# Fitting a nanobody to biotin carboxyl carrier protein

A site rich in methionine, proline and other nonpolar residues offers few hydrogen bonds to hold a partner in register. A binder must cover that surface by shape while satisfying the polar and acidic groups beside it. This is the problem posed by the bacterial biotin carboxyl carrier protein of acetyl-CoA carboxylase, approached here with a 124-residue nanobody.

Target sequence: MSTTHDVTSPLPGTFYRAESPSSPPFVEVGASVSVGDTVGLVEVMKMFNPVTAEVAGTVVEICVESEDTVDAGDVLMRVEEG

Starting nanobody: QVQLVESGGGLVQPGGSLRLSCAASGFTSSNVLFAWFRQAPGKEREGVSWLWSPGGITTYVDSVKDRFTISRHNANNTVYLQMNMLKPEDTAIYYCAAAEFDPSRRGEPSEEYWGQGTQVTVSS

Modelled complex:
Amino acid sequence: MSTTHDVTSPLPGTFYRAESPSSPPFVEVGASVSVGDTVGLVEVMKMFNPVTAEVAGTVVEICVESEDTVDAGDVLMRVEEG
Amino acid sequence: QVQLVESGGGLVQPGGSLRLSCAASGFTSSNVLFAWFRQAPGKEREGVSWLWSPGGITTYVDSVKDRFTISRHNANNTVYLQMNMLKPEDTAIYYCAAAEFDPSRRGEPSEEYWGQGTQVTVSS
Repeated sequence: MSTTHDVTSPLPGTFYRAESPSSPPFVEVGASVSVGDTVGLVEVMKMFNPVTAEVAGTVVEICVESEDTVDAGDVLMRVEEG
Repeated sequence: QVQLVESGGGLVQPGGSLRLSCAASGFTSSNVLFAWFRQAPGKEREGVSWLWSPGGITTYVDSVKDRFTISRHNANNTVYLQMNMLKPEDTAIYYCAAAEFDPSRRGEPSEEYWGQGTQVTVSS
């Protein structure tokens, strides 16, 4: 039985899937991640805060898109451990 | 009514330390982002450090990383900026700032607040 882990926003703000508009997204569905990998950014008060993976696994769902407004605790994507 | 009052600025030699304080009061929400910004003469105001009051997440710009520490003391409702290994390029007016977030409003601050600033001068 696999465990799915929610990657949540640490801060309110604007979510971005890539470092810049011309950059590829940090991750796509199906990507493998390790603990500490940057998987997104949340911008607030002119600060871009990296969102990092807390578990190793495979991205199975991306729940928000770039430029979406998020609250602290909102689920941004889901990672299946393993 | 929200008020932010900075103190602790002054003149210091290169390599020295200062601790800035921001007495913060009047918030109606526990969801507050605290920040320190600075503005050197002839330059744009730039962010320095941020602290998200729920959970205590902190962030720093690269130029001050490992030298500055933002913290908050809940008992006296004060936000601090400990500045170590100061350099002449750190000379600026330092502003305490805060953004208050209403739990009923998705991801947008209901209000942003700014202090009047405190001068930090690092002279060689």

All structures and binding outcomes here come from prediction, and none has been measured. Numbering is sequential along each chain, including the nanobody's. Edits always refer to the binder, and each trial is compared with the template, the best design so far.

## Trial 1: G107L

Binder G107, in CDR3, hydrogen-bonds through its backbone to target D71. The predicted outcome of G107L is a loss of affinity. The variant cannot be placed reliably on the target. A plausible reason is that this close backbone approach leaves little room for a side chain.

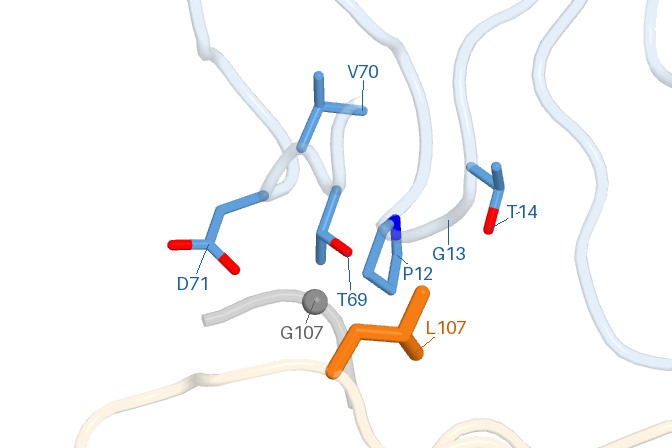
G107L near target T69, V70 and D71, with the old side chain gray, the new one orange and target residues blue. Each close-up shows one of several predicted models, with close polar atoms joined by dashes; the discussion ignores those that don't recur across predictions.

## Trial 2: W52Y

In CDR2, W52 lies against target L11, P12 and A72. Following W52Y, the modelled complex is about equally stable. Tyrosine reaches the same residues, suggesting that a smaller aromatic ring can cover this nonpolar patch. The template stays.

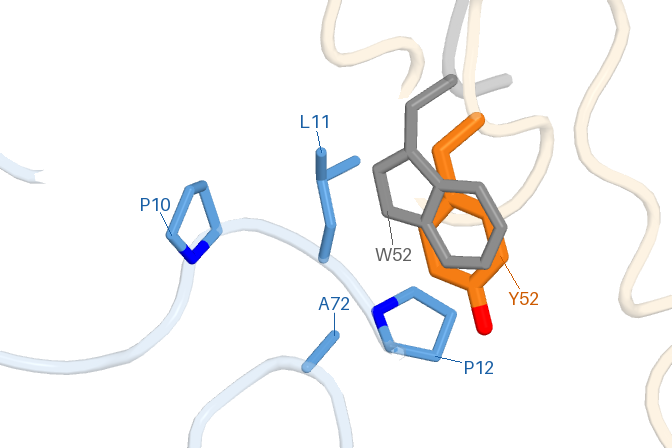
W52Y beside target L11, P12 and A72.

## Trial 3: L33V

L33, in CDR1, touches target V44 and M45. The binder with L33V is predicted to be comparable to the template, which is retained. Valine keeps V44 but lets go of M45, apparently at little cost.

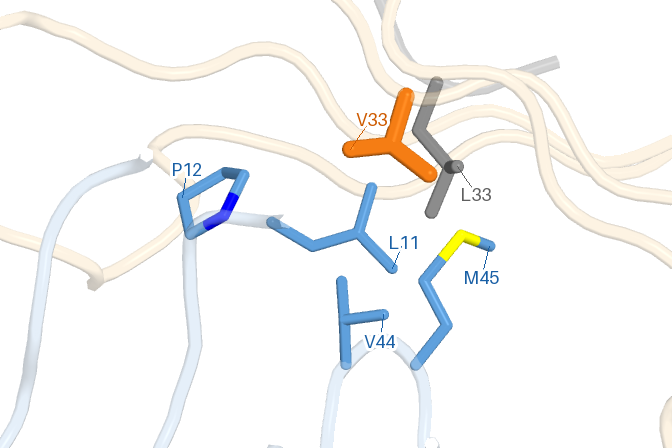
L33V beside target V44 and M45.

## Trial 4: L33R and G107W

These edits replace the leucine against target V44 and M45 and the glycine bonded to D71. The variant is expected to underperform the template by a wide margin. No dependable binding pose emerges. A charge on a nonpolar patch and a bulky ring at a close backbone contact could each be responsible.

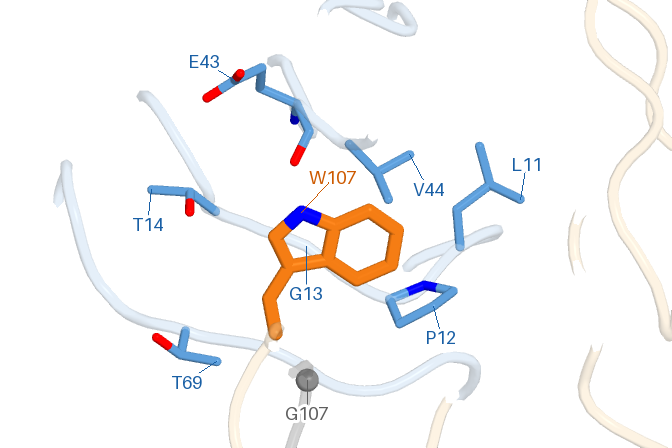
G107W near target P12, G13 and T69, with the variant laid onto the earlier design's pose.

## Trial 5: T59M

T59, in CDR2, rests on target M47. In predicted binding, T59M makes the binder superior to the template. Methionine keeps M47 and also reaches target N49, so its longer, flexible chain probably covers more of this strand. This variant becomes the template.

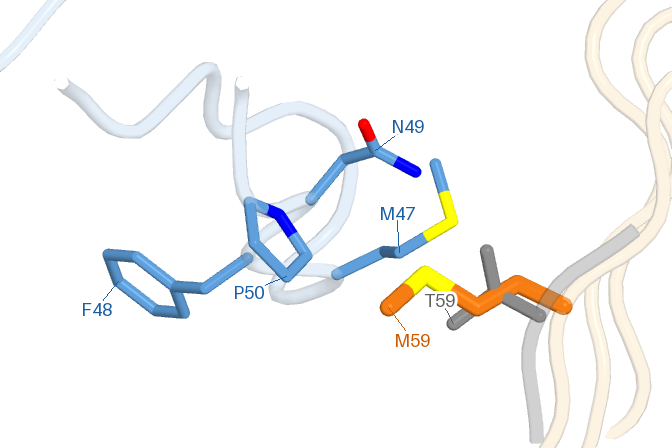
T59M beside target M47 and N49.

## Trial 6: W50I and I57Y

Both positions lie in CDR2. In the template, W50 touches target M47 and hydrogen-bonds to the backbone of M45, while I57 touches P10. When both edits are applied, predicted binding strengthens greatly.

I50 gives up the hydrogen bond but keeps M47. Y57 spreads across target P10, L11 and N49 and hydrogen-bonds to N49, using both its nonpolar and polar character. Binder F37 now reaches target M47, and binder W114 reaches M45, perhaps because removing the tryptophan lets these methionines settle closer. The gain belongs to the pair, and both edits carry forward.

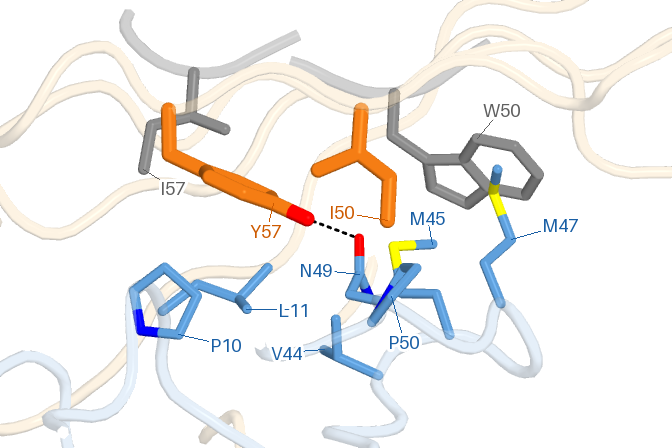
W50I and I57Y with target P10, L11, M45, M47 and N49.

## Trial 7: W52N and Y57Q

W52 covers target L11, P12 and A72, and Y57 spans P10, L11 and N49. For this pair of edits, the prediction is a loss of affinity. N52 retains only L11, and Q57 only P10, with no hydrogen bond to N49. The amides seem unable to replace the broad faces of the rings.

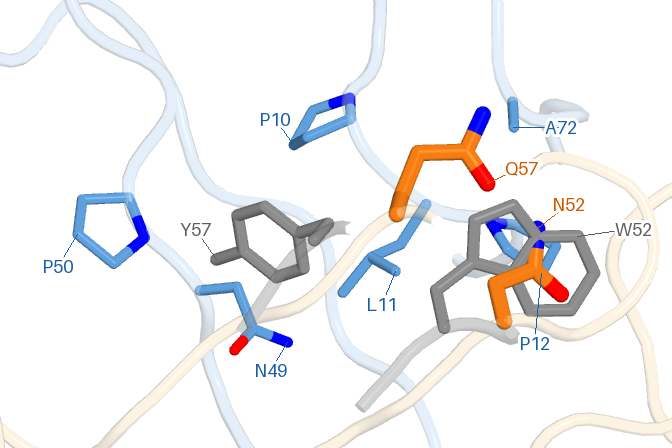
W52N and Y57Q near target P10, L11, P12 and N49.

## Trial 8: W52F and M59H

W52 sits on target L11, P12 and A72, and M59 on M47 and N49. Following these edits, the complex is computed to be less stable. F52 keeps the tryptophan's partners, but H59 shifts to N49 and P50. Binder F37 also loses target M47, and Y57 its hydrogen bond. This casts suspicion on the histidine, although neither edit is tested alone.

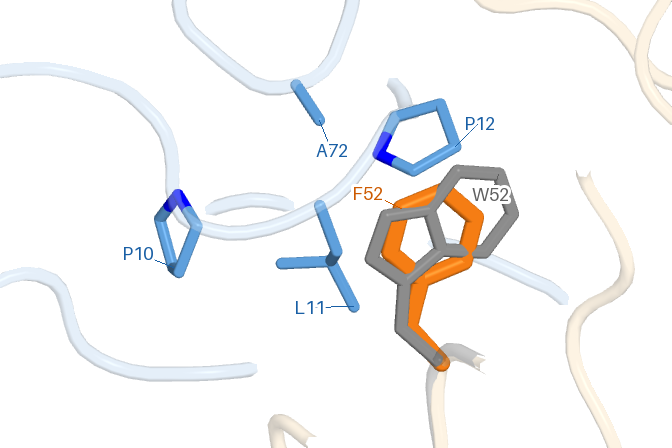
W52F beside target L11, P12 and A72.

## Trial 9: L33F and Y57T

L33 contacts target V44 and M45, while Y57 covers P10 and L11 and bonds to N49. With both replaced, the binder is predicted to be far weaker than the template. F33 adds target L11, but T57 holds L11 alone, and binder M59 leaves M47 for P10 and L11. Losing the tyrosine may unsettle CDR2, though crowding by phenylalanine could contribute.

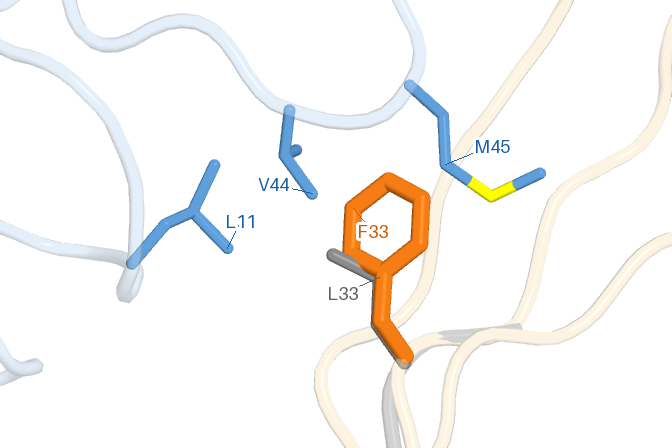
L33F beside target L11, V44 and M45.

## Trial 10: L33V and E108V

L33 lies on target V44 and M45, and E108, in CDR3, on T69. The binder with both valines is predicted to outbind the template.

V33 touches target P12 as well as V44 and M45, and V108 stays on T69. Binder R106 gains packing against T69 and V70 but loses a salt bridge to D71, while W114 leaves M45. Removing a negative charge near target D71 and D74 may help. L33V was neutral in trial 3, but on a different template, so the credit remains shared. Both edits carry forward.

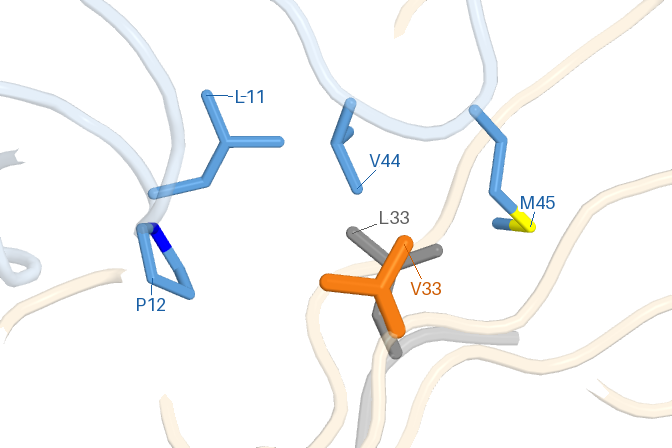
L33V with target P12, V44 and M45.

## Trial 11: I50W and F101Y

I50 touches target M47, and F101, in CDR3, touches P12 and V44. These edits presumably make the binder far inferior to the template in binding the target. W50 still meets M47, but Y101 keeps only P12. Binder V33 loses target M45, and Y57 no longer packs against N49. Renewed bulk at position 50 would fit trial 6, although the added hydroxyl at 101 may also be costly.

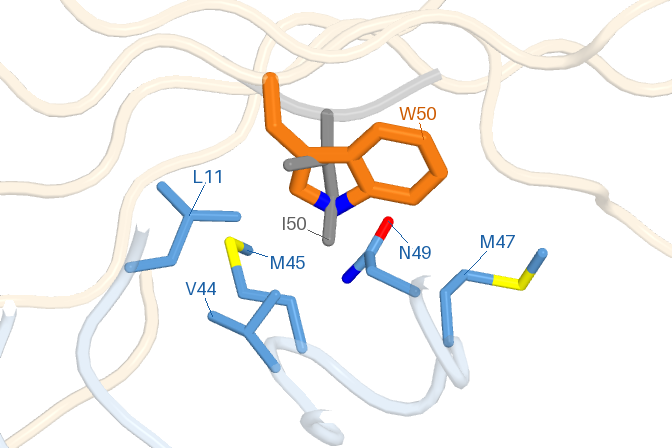
I50W near target M45, M47 and N49.

## Trial 12: R106K

R106, in CDR3, hydrogen-bonds with target T69, lies along T69, V70 and D71, and forms a salt bridge with D74. When R106K is applied, binding should persist essentially unchanged. Lysine preserves the salt bridge, its own backbone bond to T69, and contact with V70 and D71. A long cationic chain seems sufficient, and the template keeps its arginine.

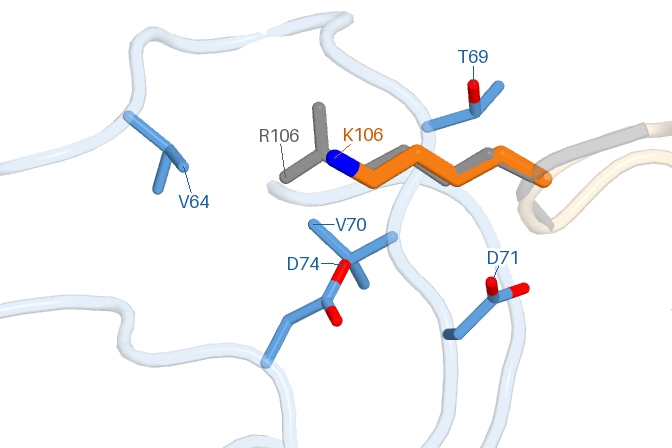
R106K beside target T69, V70, D71 and D74.

## Trial 13: V33M and F101K

V33 touches target P12, V44 and M45, sharing the first two with F101. The predicted outcome is a loss of affinity. M33 adds L11, and K101 trades V44 for a salt bridge to D71. Binder A99 loses target M45, and R106 loses V70 and its backbone bond to T69, while also pairing with D71. The new charge pairs apparently fail to repay the disturbed packing.

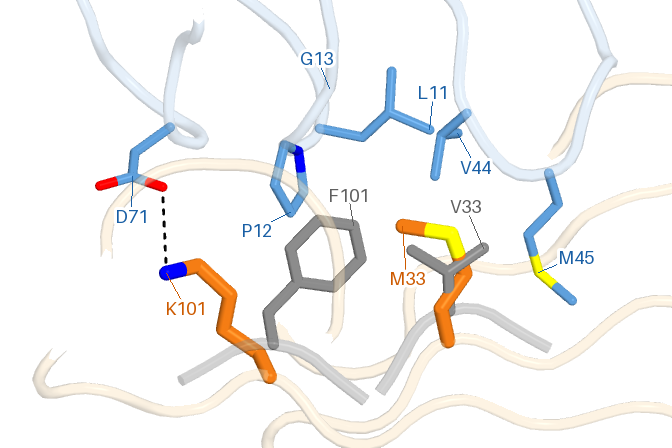
V33M and F101K with target L11, P12, V44, M45 and D71.

## Trial 14: A99H and G107S

In CDR3, A99 touches target M45 and G107 bonds to D71. Following these edits, the modelled complex is less stable. H99 reaches V44 as well as M45, but S107 makes no lasting contact, and binder R106 loses its hydrogen bonds with T69. Even serine may disturb this loop, though the histidine could also displace it.

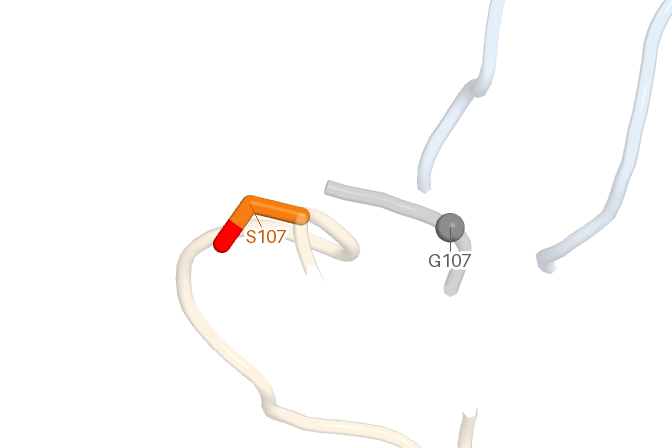
G107S, with the old binder laid onto the new pose and no target residue near enough to draw.

## Trial 15: A98W and E112Y

Within CDR3, A98 only grazes target M45, while E112 rests against it. The binder with both aromatic replacements is predicted to be weaker than the template. Neither ring finds a new partner. Binder V33 loses M45, and R106 loses packing against T69 and V70, suggesting that the added bulk shifts the loop.

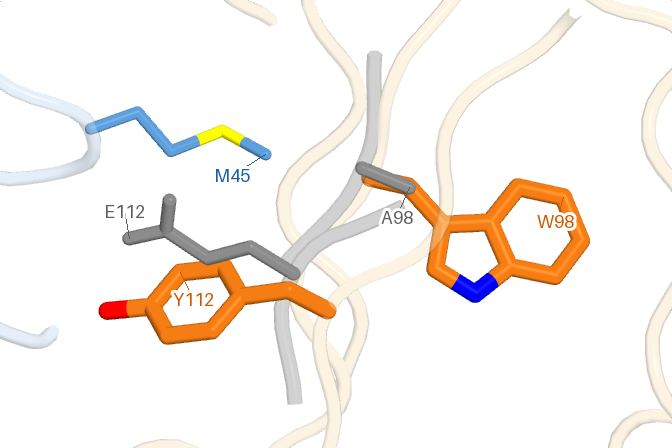
A98W and E112Y near target M45.

## Trial 16: Y57N and F101V

Y57 spans target P10, L11 and N49, and F101 covers P12 and V44. This variant is expected to fall far below the template. N57 touches only P10, hydrogen-bonding to its backbone, while V101 scarcely reaches P12. The new bond probably cannot offset the surface lost with both rings.

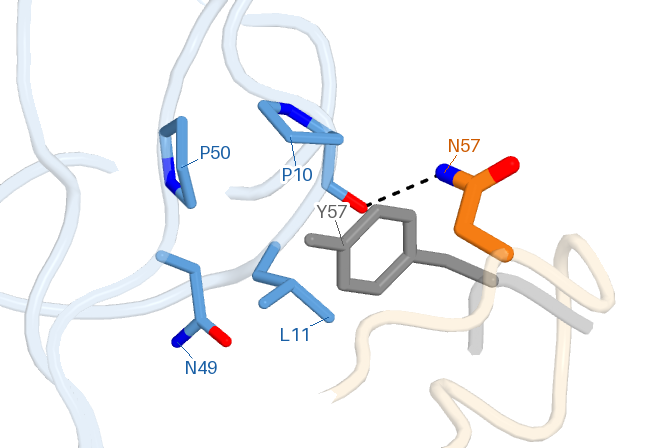
Y57N near target P10, L11 and N49.

## Trial 17: F101R

Here the phenylalanine on target P12 and V44 is changed alone. In predicted binding, F101R makes the binder inferior to the template. Arginine leaves both residues to touch T69 and form a salt bridge with D71. Binder V33 loses target M45, and R106 loosens on T69. Nonpolar coverage therefore seems more valuable here than a charge pair.

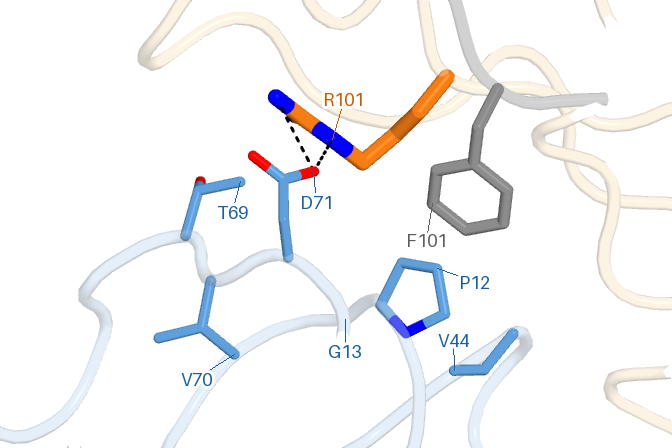
F101R with target P12, V44, T69 and D71.

## The final design

The best design comes from trial 10. It carries L33V, W50I, I57Y, T59M and E108V, has a confidently modelled interface, and is predicted to bind far better than the starting nanobody.

Final sequence: QVQLVESGGGLVQPGGSLRLSCAASGFTSSNVVFAWFRQAPGKEREGVSILWSPGGYTMYVDSVKDRFTISRHNANNTVYLQMNMLKPEDTAIYYCAAAEFDPSRRGVPSEEYWGQGTQVTVSS

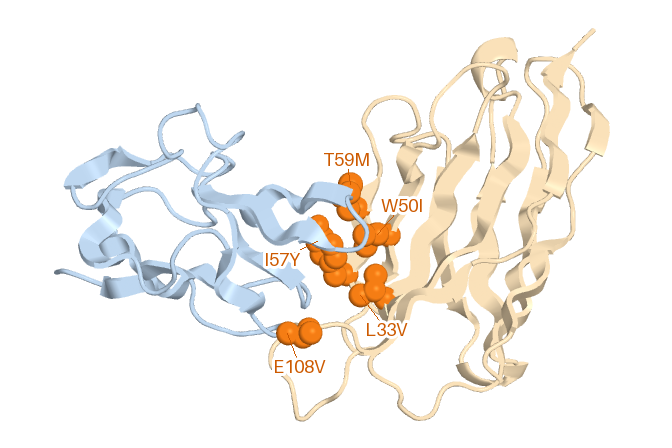
The final complex, with the target pale blue, the binder pale orange and side chains changed from the start as orange spheres.

## What this target wants

The predictions favor nonpolar side chains of modest size around target V44, M45 and M47. Binder V33, I50 and A99 supply these, supported by framework F37. Methionine at binder position 59 helps when introduced, although it is not among the final model's contacts.

Aromatic rings are favored over target P10, L11 and P12. Tryptophan or tyrosine serves at binder position 52, tyrosine at 57 also bonds to target N49, and phenylalanine at 101 bridges P12 and V44. Along target T69 to D74, the favored arrangement is arginine or lysine at binder position 106, glycine at 107 and, on the evidence of a paired edit, valine at 108.

The predictions argue against side chains at 107, smaller polar residues at 57, added bulk around target M45, and trading the ring at 101 for a salt bridge. Much of this evidence comes from paired edits, so the overall pattern is firmer than the verdict on any one residue.